# Side-chain swaps in a minibinder against thioredoxin

The target was bacterial thioredoxin.

Target sequence: MHNVKNKAIILTNENFNHRVLENVLPVMVLFSASWSGSSDIMTPIIEQLALEFSSKLAFAKIDADKYGEISVKLGIDSVPTLLFFKNGRVVDRLTGVISKGKLGEKLKSLLEH

Starting binder sequence: MKITKEQAIKIYEELFEKFKKEAKNVKEFLEYLAGKEREIMIERLAENPEFYAKLYLNSFEQEIKFIKENQ

In silico complex, binder last:
């Protein structure tokens, strides 16, 4: 990826509440894993969208395998999974690989409400 | 709930055997799981088998589908 200034927030057990649940902006979180090539391709997609939506959304990623307690609490059944948070609550979830175009249209729709 | 390492190994091997008959183009993914990630995944299965077995099963199915579709 060529623009390192717009990287997704890297989530851990220690910063999840502050960076996601307490964020004043909506947050899209990618649940990924080191062994998942399909998760790997989602990272540049969400970082490109982070640039396009920079003042309207925060983008983050978390290793669902490593941080299993968070994954259990949020009902994560597979990677990649995207969760959309607004006001500290999950308002949407998408599983599997999704194209930048389709994800962008989804985000525009979620932000209009 | 935790299980023993031996029980976690059995679960992991059953998951691996489920996908062993996949096409040649999937073998690289399966060999990665059997080598590099094996010990970590077994440890996680031992810590929370219900969650990790589901996570791994569903995610491996998605990954294999992804690999096949992008051949």
């Amino acid at each position: 990826m060529h623009n390192v200034k717009n990287k997704a927030i890297i989530l851990t057990n220690e910063n999840f509440n502050h960076r996601v649940l307490e964020n004043v902006l909506p947050v899209m979180v990618l649940f990924s894993a080191s062994w998942s090539g399909s998760s790997d391709i989602m990272t540049p997609i969400i970082e490109q969208l982070a640039l396009e939506f920079s003042s309207k959304l925060a983008f983050a990623k978390i290793d669902a395998d490593k941080y299993g307690e968070i994954s259990v609490k949020l009902g994560i059944d597979s990677v990649p999974t995207l969760l959309f948070f607004k006001n500290g609550r999950v308002v949407d979830r998408l599983t599997g690989v999704i194209s930048k175009g389709k994800l962008g249209e989804k985000l525009k729709s979620l932000l209009e409400h | 709930m935790k299980i023993t390492k031996e029980q976690a190994i059995k679960i992991y091997e059953e998951l691996f055997e489920k996908f062993k008959k996949e096409a040649k183009n999937v073998k690289e993914f399966l060999e990665y799981l059997a080598g590099k990630e094996r010990e970590i995944m077994i440890e996680r299965l031992a810590e929370n088998p219900e969650f990790y077995a589901k996570l791994y099963l569903n995610s491996f199915e998605q990954e294999i589908k992804f690999i096949k579709e992008n051949q």

All structures and binding outcomes described here were predicted by computation rather than measured.

## Step 1. Binder position 51

F51Y ranked about level with the starting design, which remained the running best. In the binder's third helix, F51 lay against target S71 and V72. Tyrosine kept that packing, reached target G68 and hydrogen-bonded to the backbone of target A64. A new hydrogen bond often only replaces one made with water, which may explain the lack of gain.

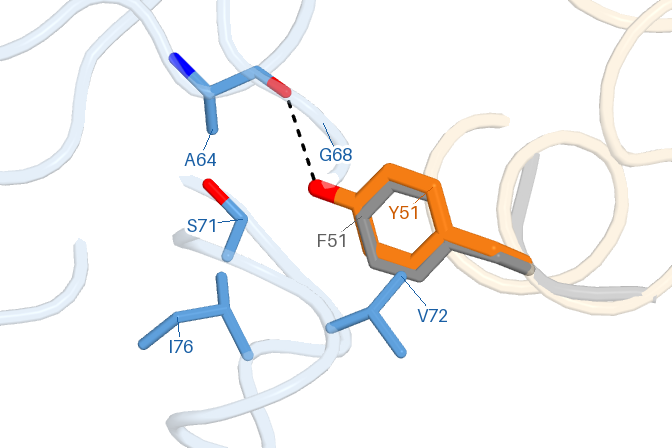
F51Y near target A64, G68, S71 and V72, with the old side chain gray, the new one orange and target residues blue. Each close-up shows one of several predicted models, with close polar atoms joined by dashes; the text follows the consensus of the predictions, so the two can differ.

## Step 2. Binder position 51

F51L was predicted to destabilize the complex and was dropped. Leucine still met target S71 and V72 and added G68, so the patch was not abandoned. Since phenylalanine and tyrosine had fared alike, a broad, flat ring probably covered this helical surface better than a smaller, branched side chain.

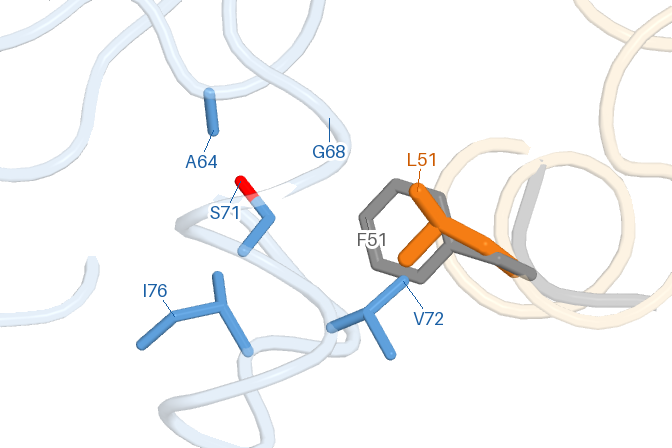
F51L beside target G68, S71 and V72.

## Step 3. Binder positions 33 and 62

L33K + Q62L ranked higher and became the running best. In the second helix, L33 had only grazed target W35, whereas lysine packed against it and formed a salt bridge with target D40. In the third helix, position 62 traded a hydrogen bond to target S78 for packing on target G96, where the absence of a side chain lets a nonpolar group approach the backbone. Either swap could have outweighed the packing lost elsewhere, including that of binder Y32 on target W35.

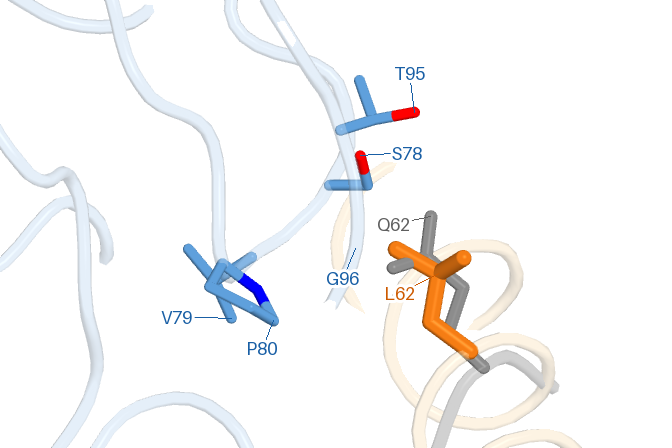
Q62L near target S78, P80 and G96.

## Step 4. Binder positions 29 and 40

F29Y + I40L left the ranking essentially unchanged, and neither swap was kept. Binder position 29, in the second helix, shifted from target W35 to G37, hydrogen-bonding to its backbone. Position 40 had no lasting target contact in either form. Binder Y56 lost its hydrogen bond to target D65, so gains and losses may have cancelled.

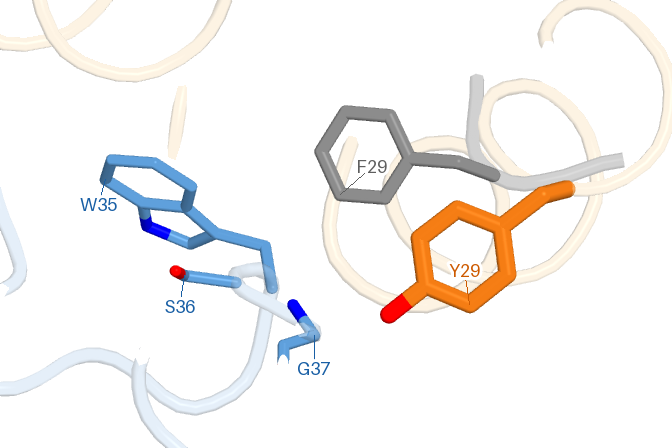
F29Y beside target W35, S36 and G37.

## Step 5. Binder positions 29, 37 and 46

F29Y + E37F + A46M was predicted to stabilize the complex, and all three were carried forward. Binder Y29 again bonded to the backbone of target G37. In the same helix, F37 gave up the glutamate's hydrogen bond to target S34 and packed on both S34 and W35, while position 46 stayed clear of the target. Binder R44 gained a bond to the backbone of target D65, though binder K33 lost its salt bridge. An aromatic neighbor for the tryptophan was a plausible source of the gain, but no swap was isolated.

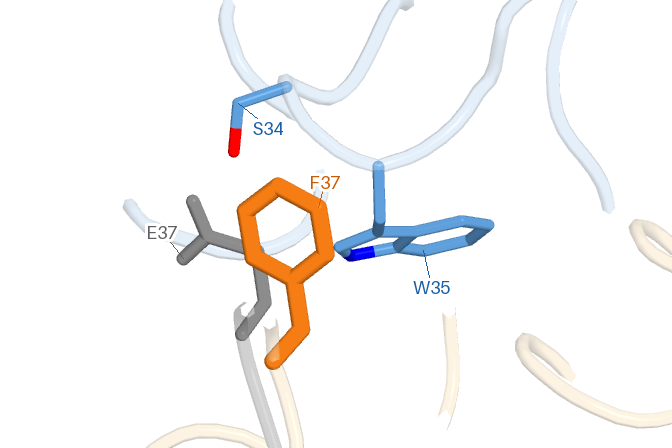
E37F next to target S34 and W35.

## Step 6. Binder positions 37 and 63

With F37R + E63Y the design ranked lower, and the running best stood. Binder R37 kept the packing on target S34 and W35 and hydrogen-bonded to S34. In the third helix, E63 had bonded to the backbone of target G37 and S38 and to the S38 side chain; tyrosine merely packed there. A carboxylate suits the free backbone NH groups at the start of a helix, so its removal was a likely cost, as was the loss of the bond from binder Y56 to target D65.

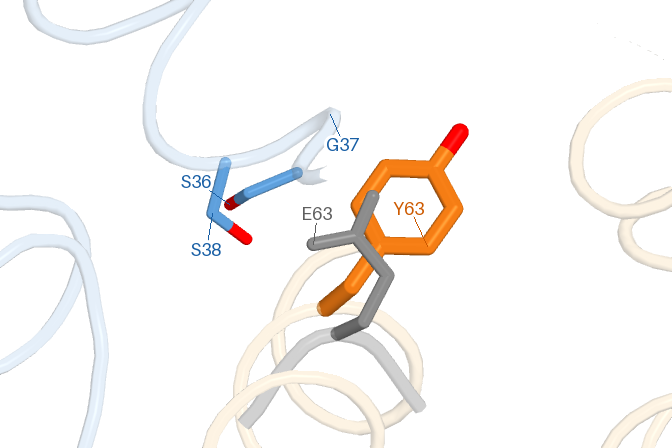
E63Y near target S36, G37 and S38.

## Step 7. Binder positions 29, 33 and 58

Y29K + K33L + N58K also fell below the running best and was discarded. Binder K29 lacked the tyrosine's bond to target G37, while L33 still packed on target W35. In the third helix, N58 had bonded to the backbone of target D77 and packed on S78; lysine formed a salt bridge with D77 instead. An exposed charge pair may have been poor compensation for the lost backbone bonds.

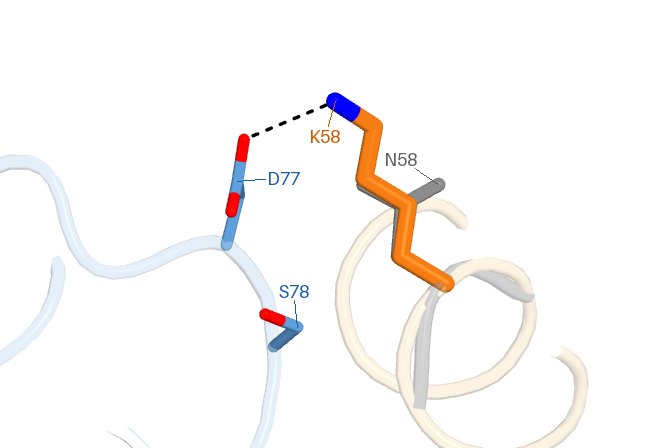
N58K beside target D77 and S78.

## Step 8. Binder positions 56 and 66

Y56H + F66Q was predicted to destabilize the complex greatly and was not kept. Both swaps lay in the third helix. Histidine stayed on target W35 but, being shorter than tyrosine, apparently could not also bond to target D65. F66 had covered the nonpolar target residues I41 and V97, whereas polar glutamine met only V97. Neighboring binder residues F60 and E63 lost contacts too, suggesting a wider loosening.

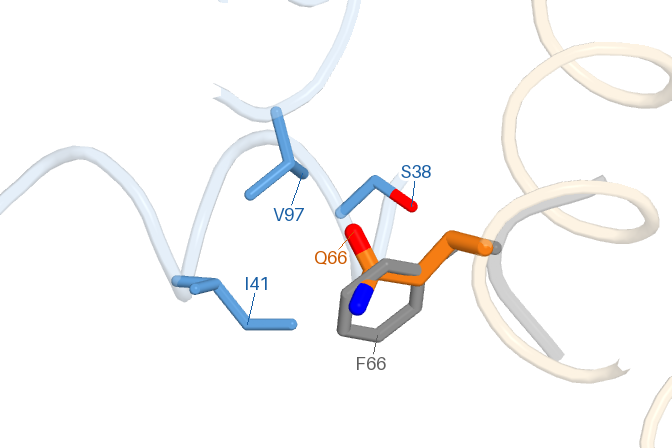
F66Q near target S38, I41 and V97.

## Step 9. Binder position 38

R38K made no appreciable difference to the ranking, so arginine stayed. Neither side chain at this second-helix position made a persistent target contact, and the swap preserved the positive charge.

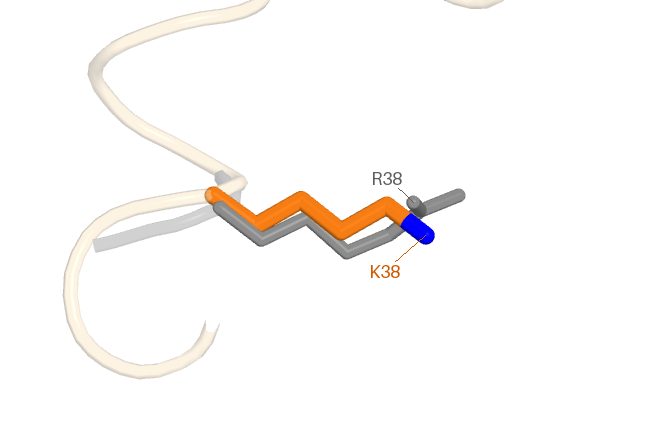
R38K, with no target residue close enough to be drawn.

## Step 10. Binder positions 52 and 60

Y52P + F60L ranked far lower and was set aside. Binder Y52 had packed on target D65 and bonded to its backbone, but proline scarcely reached it. Lacking a backbone NH, proline may also have disturbed the third helix. Further along, leucine lost the contact F60 had made with target W35, and binder Y56 lost its bond to D65. The design thus gave up part of its hold on both target residues.

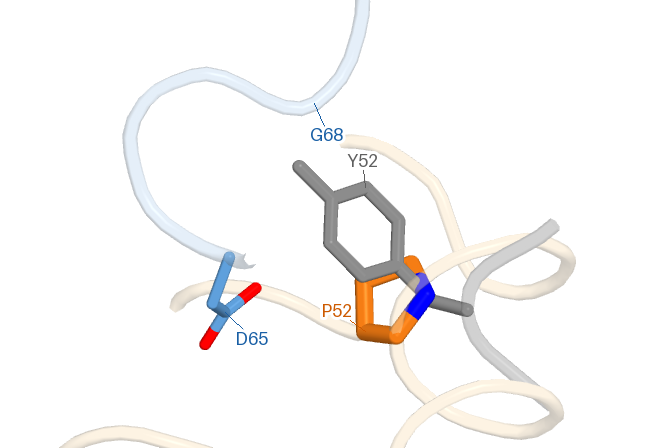
Y52P near target D65 and G68.

## Step 11. Binder positions 41 and 51

A large predicted destabilization followed M41F + F51I, and the running best was unchanged. In the second helix, F41 packed on target W35 as the more flexible methionine had. Binder I51 kept target V72 but lost S71, and binder E63 lost its bonds to target S38. The result fitted a preference for a ring at position 51, although M41F could have shared the blame.

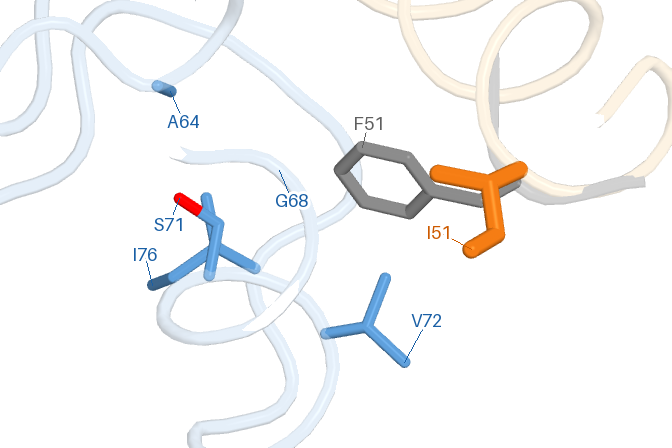
F51I beside target G68, S71 and V72.

## Step 12. Binder position 68

K68E ranked lower and was rejected. Neither residue, near the end of the third helix, held a contact with the target, so contacts did not explain the result. A negative charge is generally unfavorable at a helix's C-terminal end, which was one possible cause.

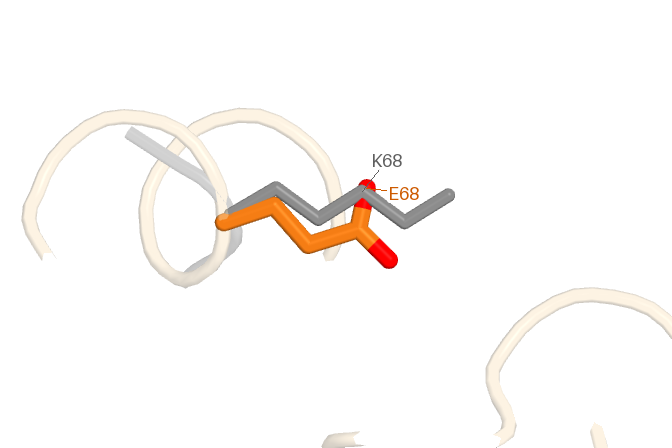
K68E, with no target residue within drawing range.

## Step 13. Binder positions 33 and 63

K33L + E63L was predicted to destabilize the complex, and both swaps were dropped. Binder L33 only brushed target W35, where lysine had packed. L63 lost the glutamate's hydrogen bonds to target G37 and S38 and hardly reached either. Together with step 6, this suggested that the site wanted a charged hydrogen-bond acceptor, though position 63 was never changed alone.

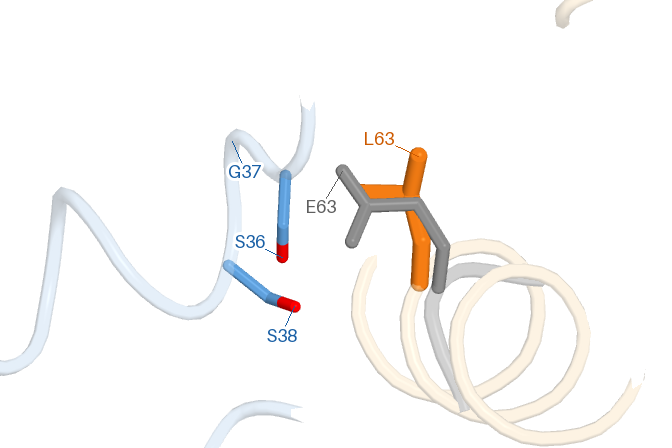
E63L near target S36, G37 and S38.

## Step 14. Binder positions 55 and 59

L55F + S59D ranked far below the running best and went no further. In the third helix, L55 had packed on target W35 and S78; phenylalanine also touched A64, D65, D77 and V79. Binder S59 had bonded to the backbone of target V79, whereas aspartate bonded to target S36. Binder F60 lost its contact with W35. Despite the broader contact, added bulk and a partly buried charge probably fitted poorly at the center of the interface.

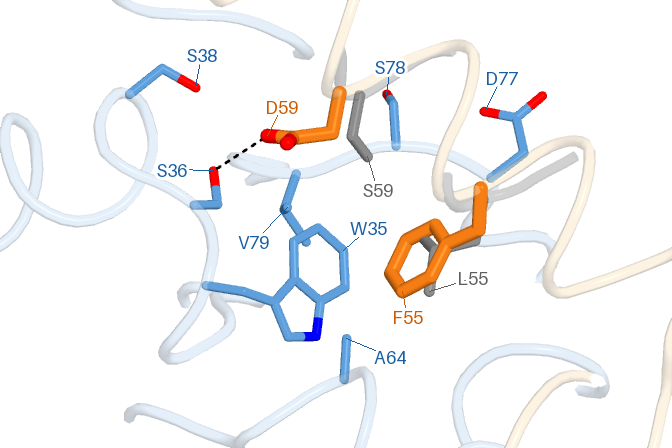
L55F + S59D among target W35, S36, A64, D77, S78 and V79.

## Step 15. Binder position 30

L30I was predicted to stabilize the complex and became the running best. Neither side chain at this second-helix position made a lasting target contact. The contacts offered no explanation, though packing within the binder may have changed.

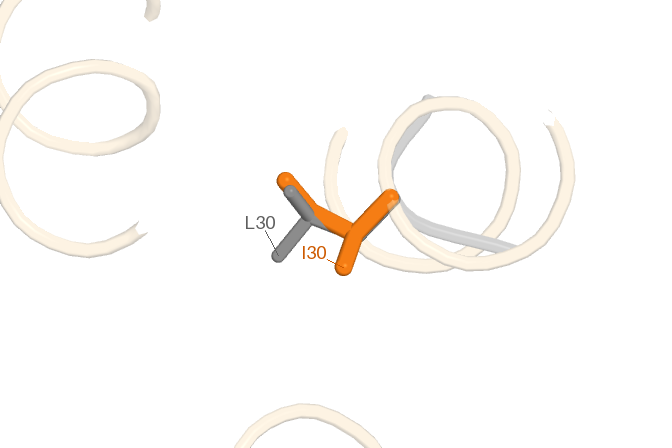
L30I, with no target residue near enough to be shown.

## Step 16. Binder positions 4, 17 and 40

T4S + E17K + I40L ranked about the same as the running best and was not adopted. Binder position 4, in a loop, and position 17, in the first helix, stayed out of contact with the target. I40 had grazed target D65, and leucine grazed W35 as well, a marginal change.

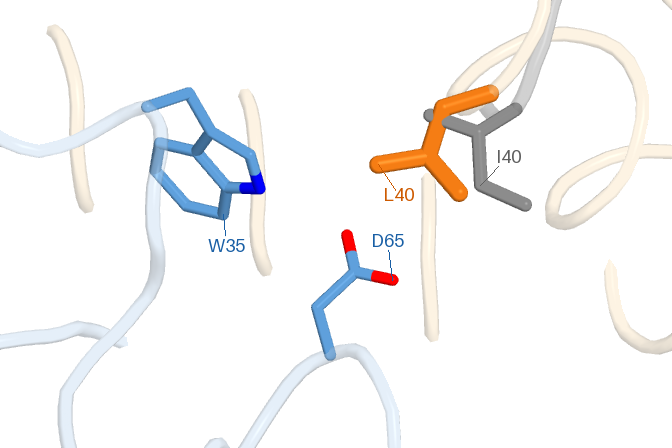
I40L near target W35 and D65.

## Step 17. Binder position 40

I40L alone was predicted neither to stabilize nor to destabilize the complex, and isoleucine remained. Leucine again only skimmed target W35 and D65. This position at the rim seemed indifferent to the choice between two similar nonpolar side chains.

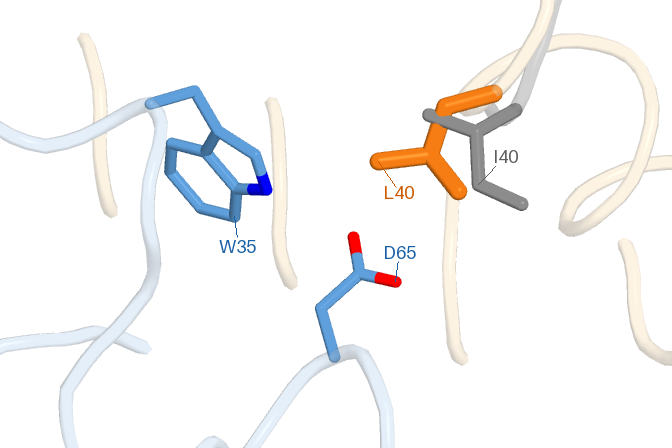
I40L with target W35 and D65 alongside.

## Step 18. Binder position 17

E17K on its own ranked lower and was not kept. Position 17 remained away from the target, and binder S59 gained packing on target V79, so the contacts did not account for the decline. The same charge reversal had been tolerated in combination in step 16, which made any general rule doubtful.

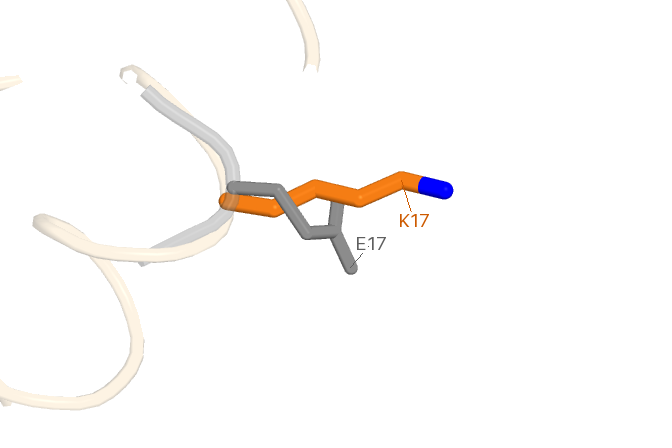
E17K, with no target residue close enough to appear.

## The final design

The best design overall came from step 15 and carried F29Y + L30I + L33K + E37F + A46M + Q62L. It ranked far higher than the start, and its interface was predicted with confidence.

Final binder sequence: MKITKEQAIKIYEELFEKFKKEAKNVKEYIEYKAGKFREIMIERLMENPEFYAKLYLNSFELEIKFIKENQ

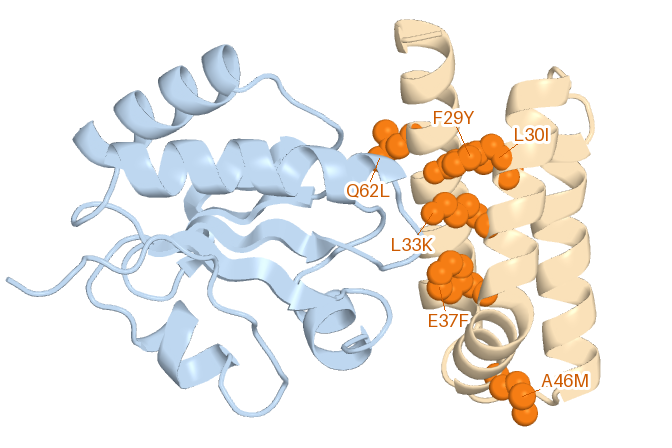
The final complex, with the target pale blue, the binder pale orange and the side chains that differ from the start as orange spheres.

## What the predictions favored

The predictions favored surrounding target W35 with aromatic and nonpolar side chains, here binder F37, M41, L55, Y56 and F60. Flanking patches took a ring at binder position 51 against target S71 and V72, leucine at 62 against target G96, and phenylalanine at 66 against target I41 and V97.

The favored polar contacts often involved the target's backbone. Binder R44, Y52 and Y56 converged on target D65, while binder N58 and the small, neutral S59 bonded to the backbone of target D77 and V79. Binder E63 supplied a carboxylate to target G37 and S38.

Designs ranked lower when they replaced rings at binder positions 51, 52, 56, 60 or 66 with smaller or more polar residues, removed the carboxylate at 63, or put bulk and charge at 55 and 59. Most of that evidence came from combined swaps, so it applied less firmly to any single position. Extra contacts alone did not ensure a higher rank, and positions away from the target, such as binder 30 and 68, could still shift the prediction.